Client: The target is a DUF4351 domain-containing protein from Actinomycetes: MQAGTYEWKSDFALKHIAEGEARGEAKLLLTVLETRGFTIDDDLRERITTCQDHEQLHTWARRATTAESLDEVLS

The starting antibody Fv, numbered sequentially along each chain, is: VH: QVQLQESGAELMKPGASVKLSCKTSGYTFTDYGIEWLKQRPGHGLEWVGEIRPGIGFIKYNEKFKGRATFTADTSSNMAYMQLSSLTTEDSAIYYCARIDGKSPGSIVYWGQGTSVTVSS VL: DIVMTQSPSSLSVSAGEKVTLSCKSSQSLLLHLTGKNLLAWYQQKPGQAPKLLIYGASTRASGVPDRFTGSGSGTDFTLTISSVQAEDLAVYYCQNYYTLRYTFGAGTKLELK

Modelled complex:
């Protein structure tokens, strides 16, 4: 196998691992929001589930534990 | 077709407790919360709180904390509100209602209301 | 809690007139991520449960006639009825659903002359 083929497979695997981690973080965030009593419409749910920013998802999750509004969480 | 059917009018004495019921149909009971609202003549609408039967979530308006109790029976699709230590200020129409899934917090489906009268 | 202030408290108009009802919130109702204002308007006819008219400040609920228009942003909102009809006799409420603790305005009573 050529070195370029090996590099392509490695990049592909890393991309899928990162996407899986973000999906897991988004699912946890949605659970926290729902447990706090928020209702997430389809548009907002899609925005959260497609977010690939790991630090953003963590920031939102921390805020979700105490916030009294969705904007306080997601700002 | 989503429907919320509330129990009939109640005539109560001060200091008593009342339990109001809300039978739901036309949707999956555990997928949405049930809002409870109070309406006194001349005082408009007041949110009492919410129960989410599917996740066991309950939130009360602080003004009703300690006097209002929400319960639900998922086998019968029934939500209940009990209000204790009644005073004449509790005389009102009480609604159960469900939010719209498209705009959470906006209340689309309302029961017909239950009149509670508290008099000595 | 967010205080919702409606004005006027009541008004009396002739059929066919345009009316504008005001609702002001004590803080912004804007959800910045989506650009939506989390405010609803309800109509309550005598002896009936409230009926949702407008959500998201400006989106008409299903089956609501075009003569009802919601507008505004942030803290200042209006409901406009372009040509009042007899069946519009009701009390109109605005509602915050920006926080987990819903609050309503005191209502505007619309009467026809």
């Amino acid at each position: 196998m050529q070195a370029g083929t090996y590099e392509w497979k490695s990049d592909f695997a890393l991309k899928h691992i990162a996407e899986g981690e973000a999906r897991g973080e988004a699912k946890l965030l949605l659970t926290v929001l729902e447990t706090r009593g928020f209702t997430i419409d389809d548009d907002l749910r899609e925005r959260i589930t497609t977010c690939q920013d790991h630090e953003q998802l963590h920031t939102w999750a921390r805020r979700a534990t105490t916030a009294e509004s969705l904007d306080e969480v997601l700002s | 077709q989503v429907q919320l059917q509330e129990s009939g009018a109640e005539l109560m004495k001060p200091g008593a407790s009342v339990k109001l019921s809300c039978k739901t149909s036309g949707y999956t009971f555990t997928d949405y919360g049930i809002e409870w609202l109070k309406q006194r003549p001349g005082h408009g609408l007041e949110w009492v709180g919410e129960i989410r039967p599917g996740i066991g979530f309950i939130k009360y308006n602080e003004k009703f904390k300690g006097r209002a109790t929400f319960t639900a029976d998922t086998s019968s699709n029934m939500a209940y509100m009990q209000l204790s230590s009644l005073t004449t200020e509790d005389s009102a129409i009480y609604y159960c209602a469900r939010i719209d899934g498209k705009s959470p917090g906006s209340i689309v489906y309302w029961g017909q209301g239950t009149s509670v009268t508290v008099s000595s | 809690d967010i205080v919702m202030t409606q004005s006027p408290s009541s008004l009396s108009v002739s059929a066919g007139e345009k009316v504008t009802l005001s609702c002001k919130s004590s803080q912004s109702l804007l959800l910045h991520l989506t650009g939506k204002n989390l405010l609803a308007w309800y109509q309550q006819k005598p002896g009936q449960a409230p009926k949702l008219l407008i959500y998201g400040a400006s989106t008409r609920a299903s089956g609501v006639p075009d003569r009802f228009t919601g507008s505004g942003s942030g803290t200042d909102f209006t409901l406009t009825i372009s040509s009042v009809q007899a069946e519009d006799l009701a009390v109109y409420y605005c509602q915050n659903y920006y926080t987990l603790r819903y609050t309503f305005g005191a209502g505007t009573k619309l009467e026809l002359k």

Consultant: Every structure and binding change here is computed, not measured.

Client: HC Lys59 salt-bridges target Glu68, while LC Thr34 grazes target Asp43, Leu44 and Arg47. What's the verdict on HC K59R with LC T34L?

Consultant: Favourable: predicted binding improves, making this the working design. HC Arg59 trades the bridge for contact with target Gly37. LC Leu34 packs against target Asp43 and Leu44, plausibly adding hydrophobic burial, though either swap could be responsible.

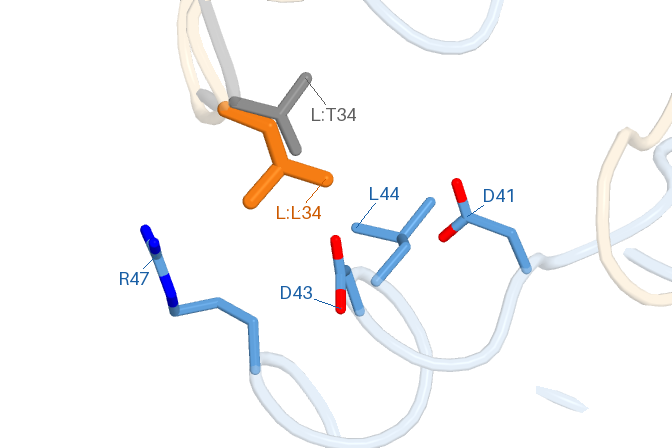
LC T34L beside target Asp41, Asp43, Leu44 and Arg47, with the old side chain gray, the new orange and target residues blue. Dashes in these pictures mark polar contacts in a single prediction; a bond that most other predictions lack is treated as absent in the text.

Client: HC Arg52 hydrogen-bonds to target Thr39 and the backbone of Glu34 and Gly37. Assume HC R52Y and LC L34A are introduced. Is binding predicted to drop?

Consultant: Yes, sharply, and no reliable pose emerges. Tyrosine probably cannot reproduce arginine's spread of hydrogen bonds, and alanine offers little packing.

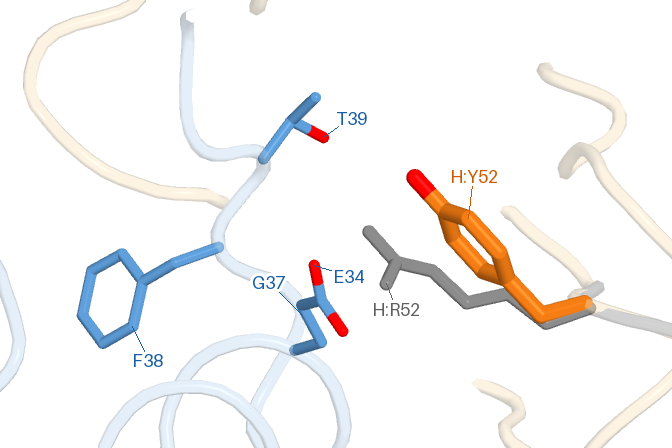
HC R52Y overlaid on the earlier pose, with target Glu34, Gly37, Phe38 and Thr39.

Client: HC Phe57 rests against target Thr35 and Arg36. Is HC F57Y plus LC L34D neutral?

Consultant: No, it's predicted to be very detrimental. HC Tyr57 keeps those contacts, but LC Asp34 sits near target Asp41, suggesting charge repulsion. LC His32 also loses a hydrogen bond to target Asp71.

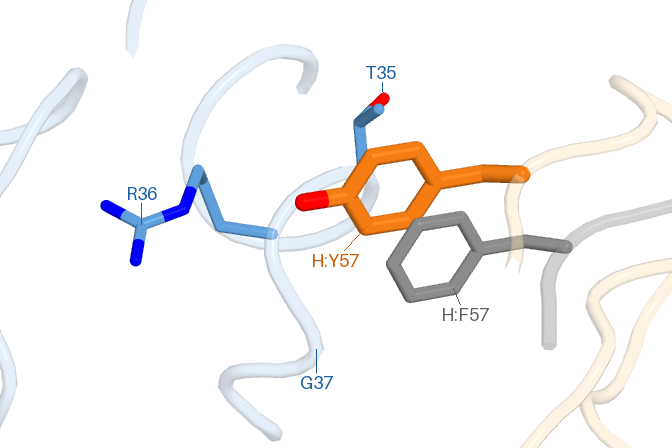
HC F57Y with target Thr35, Arg36 and Gly37.

Client: HC Gly101 skims target Ile40 and Asp41. Does the HC G101R, HC R52S mutant hold on as well?

Consultant: No, far less well in the prediction, with no dependable pose. Serine is probably too short to replace HC Arg52's bonds, and the new arginine may crowd the interface.

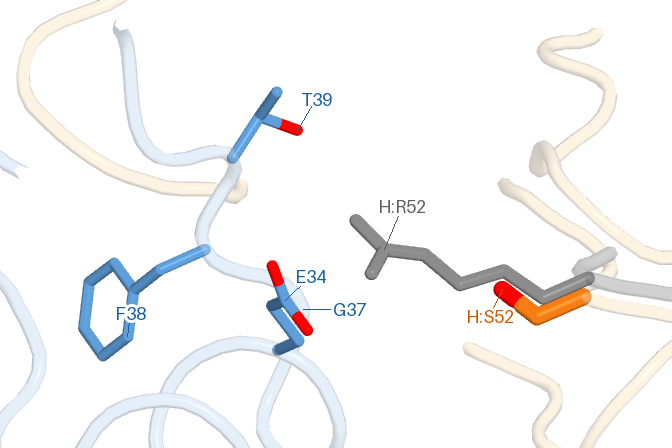
HC R52S overlaid on the earlier pose, with target Glu34, Gly37, Phe38 and Thr39.

Client: LC Lys36 salt-bridges target Asp41 and Asp43. How does LC K36H fare alongside HC F57I?

Consultant: Unfavourably, with weaker predicted binding. Histidine, shorter and mostly uncharged, hardly reaches the aspartates, the likely cost. HC Ile57 keeps target Thr35 but loses Arg36.

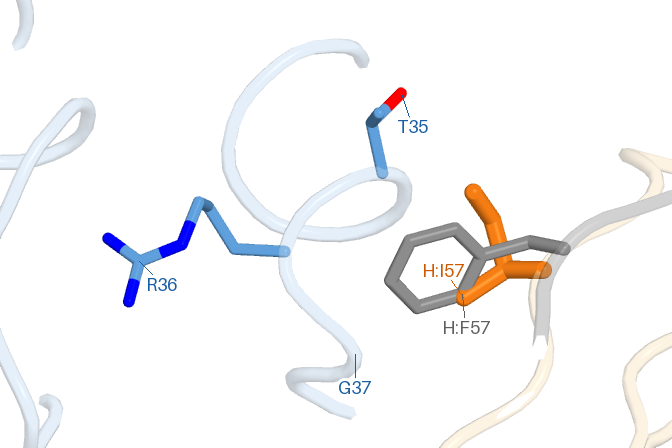
HC F57I with target Thr35, Arg36 and Gly37.

Client: LC Tyr98 touches target Ser69 and hydrogen-bonds to Asp71. Suppose we combine LC Y98N with the reversion HC R59K. Should binding fall?

Consultant: No, it's predicted to stay about level, so the working design stands. HC Lys59 finds no lasting partner. LC Asn98 bonds backbone to backbone with target Leu70, and new contacts from LC Leu31 and LC Thr99 may offset the losses.

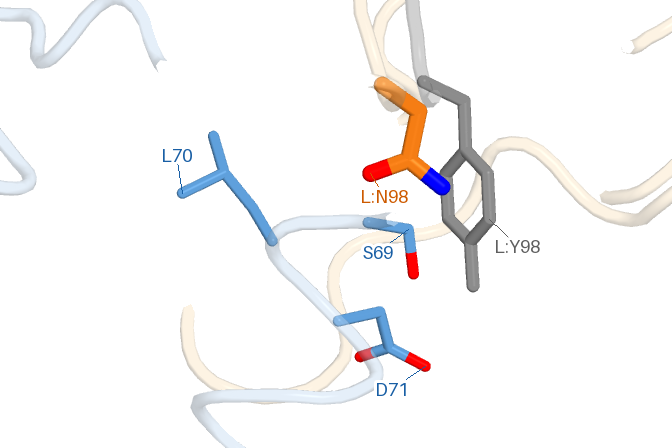
LC Y98N with target Ser69, Leu70 and Asp71.

Client: LC His32 grips target Asp71 through backbone and side chain, while LC Leu30 only brushes it. Are LC L30M and LC H32W together neutral?

Consultant: No, they're computed to be detrimental. Methionine stays peripheral, and tryptophan retains only the backbone bond, suggesting the side-chain grip matters.

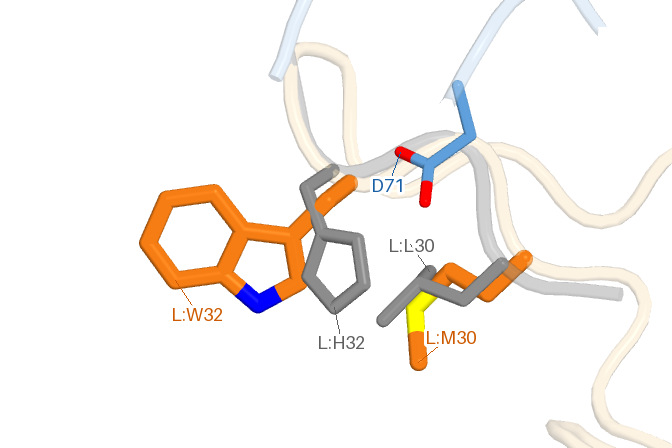
LC H32W and LC L30M with target Asp71.

Client: LC Leu31 lies against target Leu70 and Asp71. With LC L31V and LC H32G, is the target held as firmly?

Consultant: No, the modelled hold weakens. Valine keeps both contacts, but glycine has no side chain for target Asp71 and may loosen the loop. Contacts with target Thr39 and Asp43 also slip elsewhere.

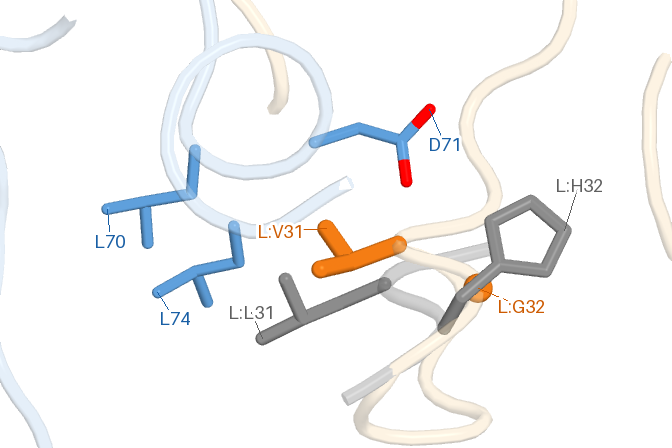
LC L31V and LC H32G with target Leu70, Asp71 and Leu74.

Client: At those positions facing target Thr35 and Leu70, what's the verdict on HC F57L with LC L31F?

Consultant: Favourable: predicted binding improves, and both join the working design. LC Phe31 adds target Leu44 and Leu74 to the earlier contacts, so its larger ring probably covers this hydrophobic patch better. HC Leu57 keeps only target Thr35, while HC Ile55 gains target Glu34.

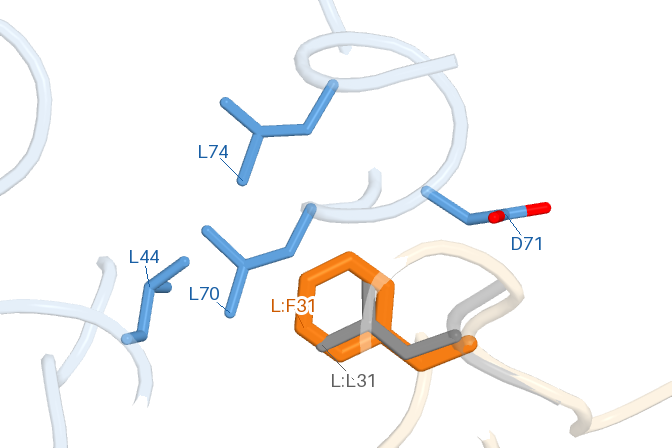
LC L31F with target Leu44, Leu70, Asp71 and Leu74.

Client: Assume LC L30A and LC K36F replace the peripheral leucine and the bridging lysine. Is a drop predicted?

Consultant: Yes, a steep one, without a trustworthy pose. Phenylalanine cannot pair with target Asp41 and Asp43, which seems the likelier cause.

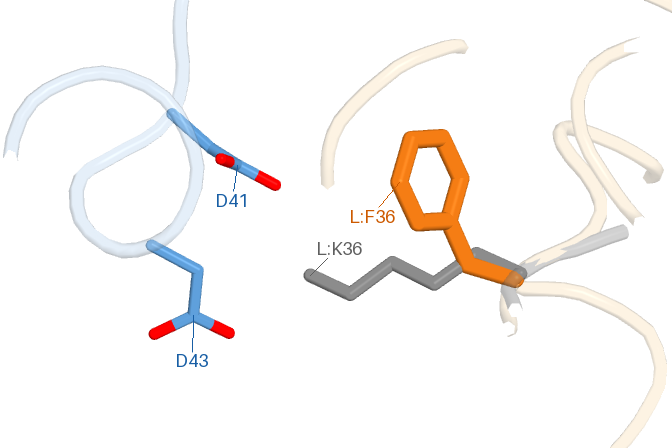
LC K36F overlaid on the earlier pose, with target Asp41 and Asp43.

Client: LC Leu100 nestles against target Arg36, Gly37, Phe38 and Glu68, bonding to the last backbone to backbone. LC Thr99 grazes target Glu68 and Ser69. Is LC T99D plus LC L100F neutral?

Consultant: No, predicted binding is far weaker and the pose uncertain. Aspartate may repel target Glu68, and the ring may not fit leucine's space.

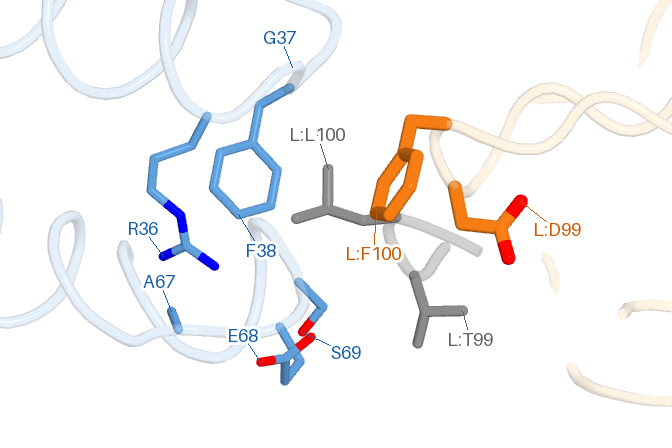
LC L100F and LC T99D with target Arg36 to Phe38 and Ala67 to Ser69.

Client: If those packing leucines change through LC L34S and LC L100M, does the mutant hold on as well?

Consultant: No, much less well by prediction, and it has no convincing pose. Serine presumably gives up packing on target Leu44, while flexible methionine may fit less snugly than leucine.

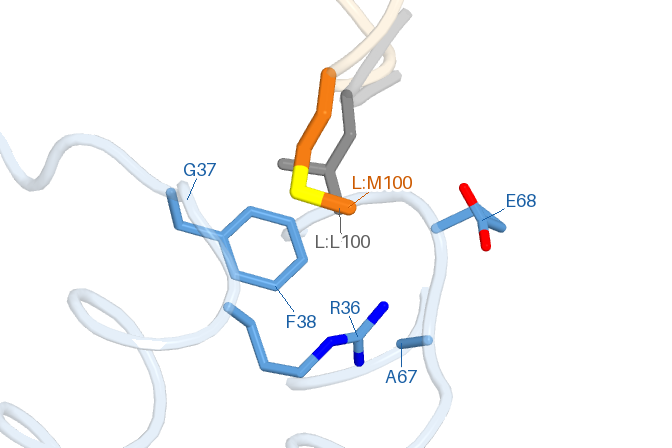
LC L100M overlaid on the earlier pose, with target Arg36 to Phe38, Ala67 and Glu68.

Client: What about HC L57T, on target Thr35, with LC Y98V, at the tyrosine bonded to target Asp71?

Consultant: Unfavourable: computed binding weakens. Threonine keeps its contact, but valine scarcely meets the target. HC Ile55 loses target Glu34 and LC Leu100 loses packing on target Glu68, so the cost may be spread out.

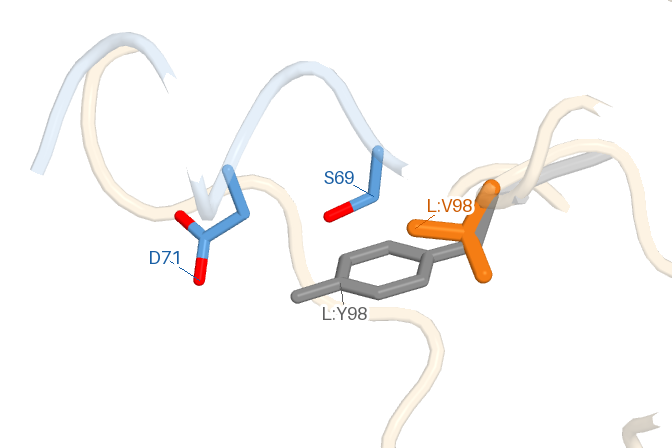
LC Y98V with target Ser69 and Asp71.

Client: HC Gly101 now just skims target Asp41. Suppose HC G101S accompanies LC Y98N. Is binding expected to drop?

Consultant: No, it's predicted to rise, and both enter the working design. The contacts don't explain it: serine has no steady partner, and asparagine merely brushes target Glu68, Ser69 and Leu70.

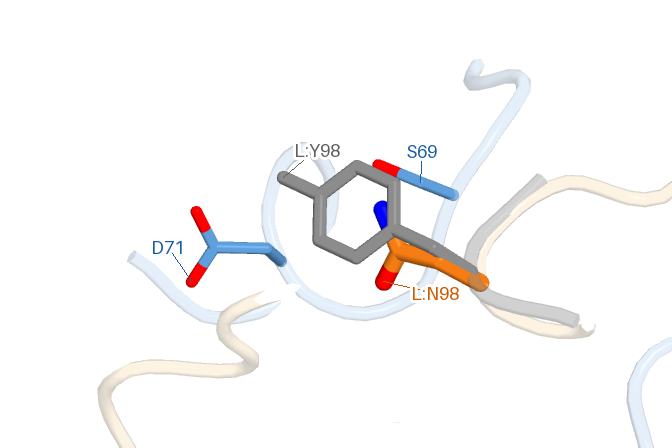
LC Y98N with target Ser69 and Asp71.

Client: HC Ile99 leans on target Thr39, and LC His32 still grips target Asp71. Is HC I99T with LC H32K neutral?

Consultant: Yes, roughly neutral in the prediction, so neither is kept. Lysine salt-bridges target Asp71, but threonine loses the Thr39 contact; the effects may cancel.

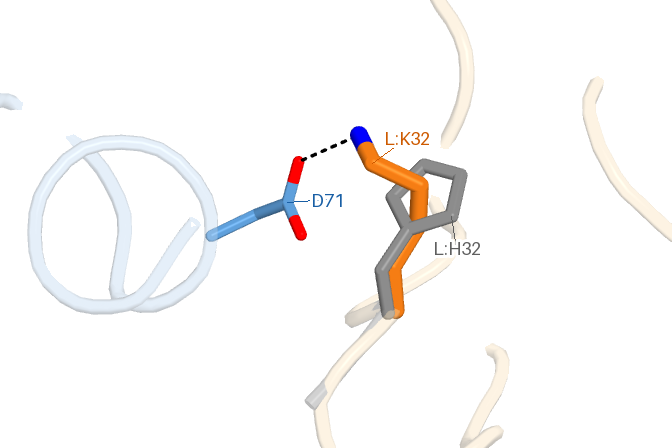
LC H32K with target Asp71.

Client: Does a mutant with LC H32T and LC L34A, facing target Asp71 and Leu44 respectively, hold on as well?

Consultant: No, it's predicted to hold less well. Threonine preserves the hydrogen bonds but not the packing. Alanine loses contact, and LC Lys36 drops its bridge to target Asp43, hinting that the leucine supports its neighbour.

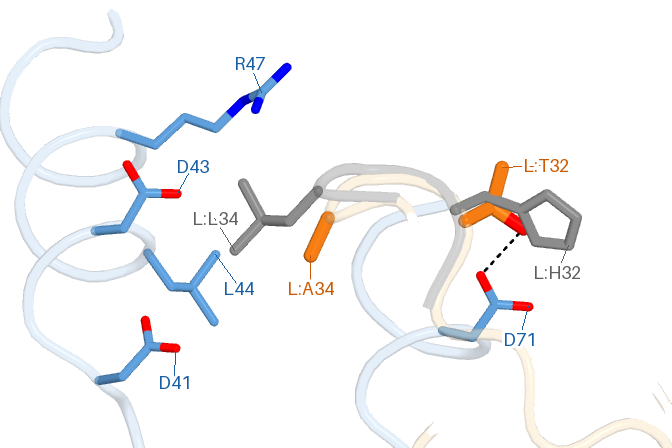
LC H32T and LC L34A with target Asp41, Asp43, Leu44, Arg47 and Asp71.

Client: HC Val108 makes no steady target contact. What's the verdict on HC V108A with LC H32K?

Consultant: Favourable: predicted binding improves, giving a new working design. Lysine again salt-bridges target Asp71, keeping the backbone bond and packing. That is the visible gain, though alanine, still out of contact, could contribute indirectly.

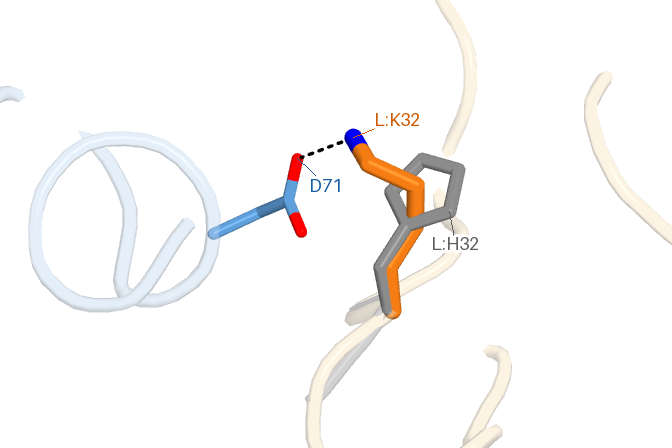
LC H32K with target Asp71.

Client: HC Arg52 now bonds to the backbone of target Gly37 and Phe38, and LC Phe31 covers the leucine patch. Assume HC R52G and LC F31P. Is binding predicted to drop?

Consultant: Yes, greatly, leaving no credible pose. Glycine forfeits those bonds, while proline removes the aromatic ring and may distort the loop.

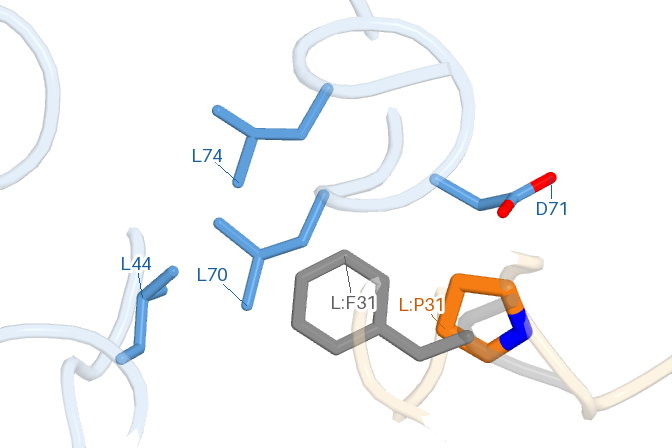
LC F31P overlaid on the earlier pose, with target Leu44, Leu70, Asp71 and Leu74.

Client: Which design comes out best?

Consultant: The one carrying HC F57L, K59R, G101S and V108A, with LC L31F, H32K, T34L and Y98N. Its predicted binding is far better than the start's, and its interface is confidently modelled: VH: QVQLQESGAELMKPGASVKLSCKTSGYTFTDYGIEWLKQRPGHGLEWVGEIRPGIGLIRYNEKFKGRATFTADTSSNMAYMQLSSLTTEDSAIYYCARIDSKSPGSIAYWGQGTSVTVSS VL: DIVMTQSPSSLSVSAGEKVTLSCKSSQSLLFKLLGKNLLAWYQQKPGQAPKLLIYGASTRASGVPDRFTGSGSGTDFTLTISSVQAEDLAVYYCQNYNTLRYTFGAGTKLELK

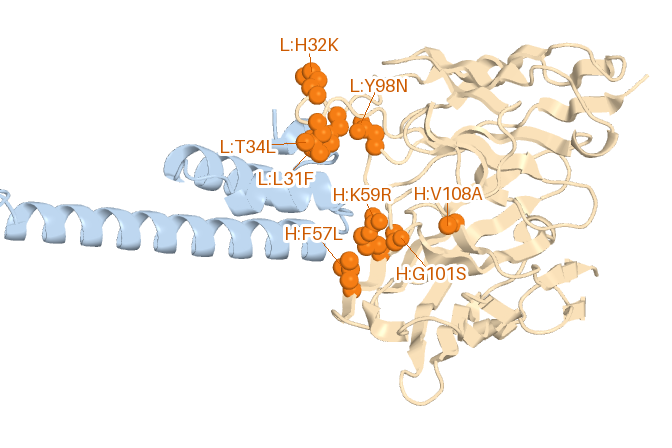
The whole final complex, target pale blue and binder pale orange, with side chains that differ from the start as orange spheres.

Client: So what does this target want?

Consultant: The predictions favour an LC CDR1 loop that mixes hydrophobic and positive side chains. LC Phe31, Leu33 and Leu34 together cover target Leu44, Leu70 and Leu74. LC Lys32 pairs with target Asp71, and LC Lys36 with target Asp41 and Asp43.

Around target Gly37 and Phe38, they favour HC Arg52 for backbone hydrogen bonds and LC Leu100 for close packing. HC Pro104 and Ile99 contact target Thr39, and HC Leu57 meets target Thr35. LC position 98 can do without its aromatic ring.

They argue against adding acids near the target's own, putting small or polar residues at LC position 34, and replacing HC Arg52, LC Lys36 or LC Leu100. Since the swaps all come in pairs, each single-position preference remains an inference.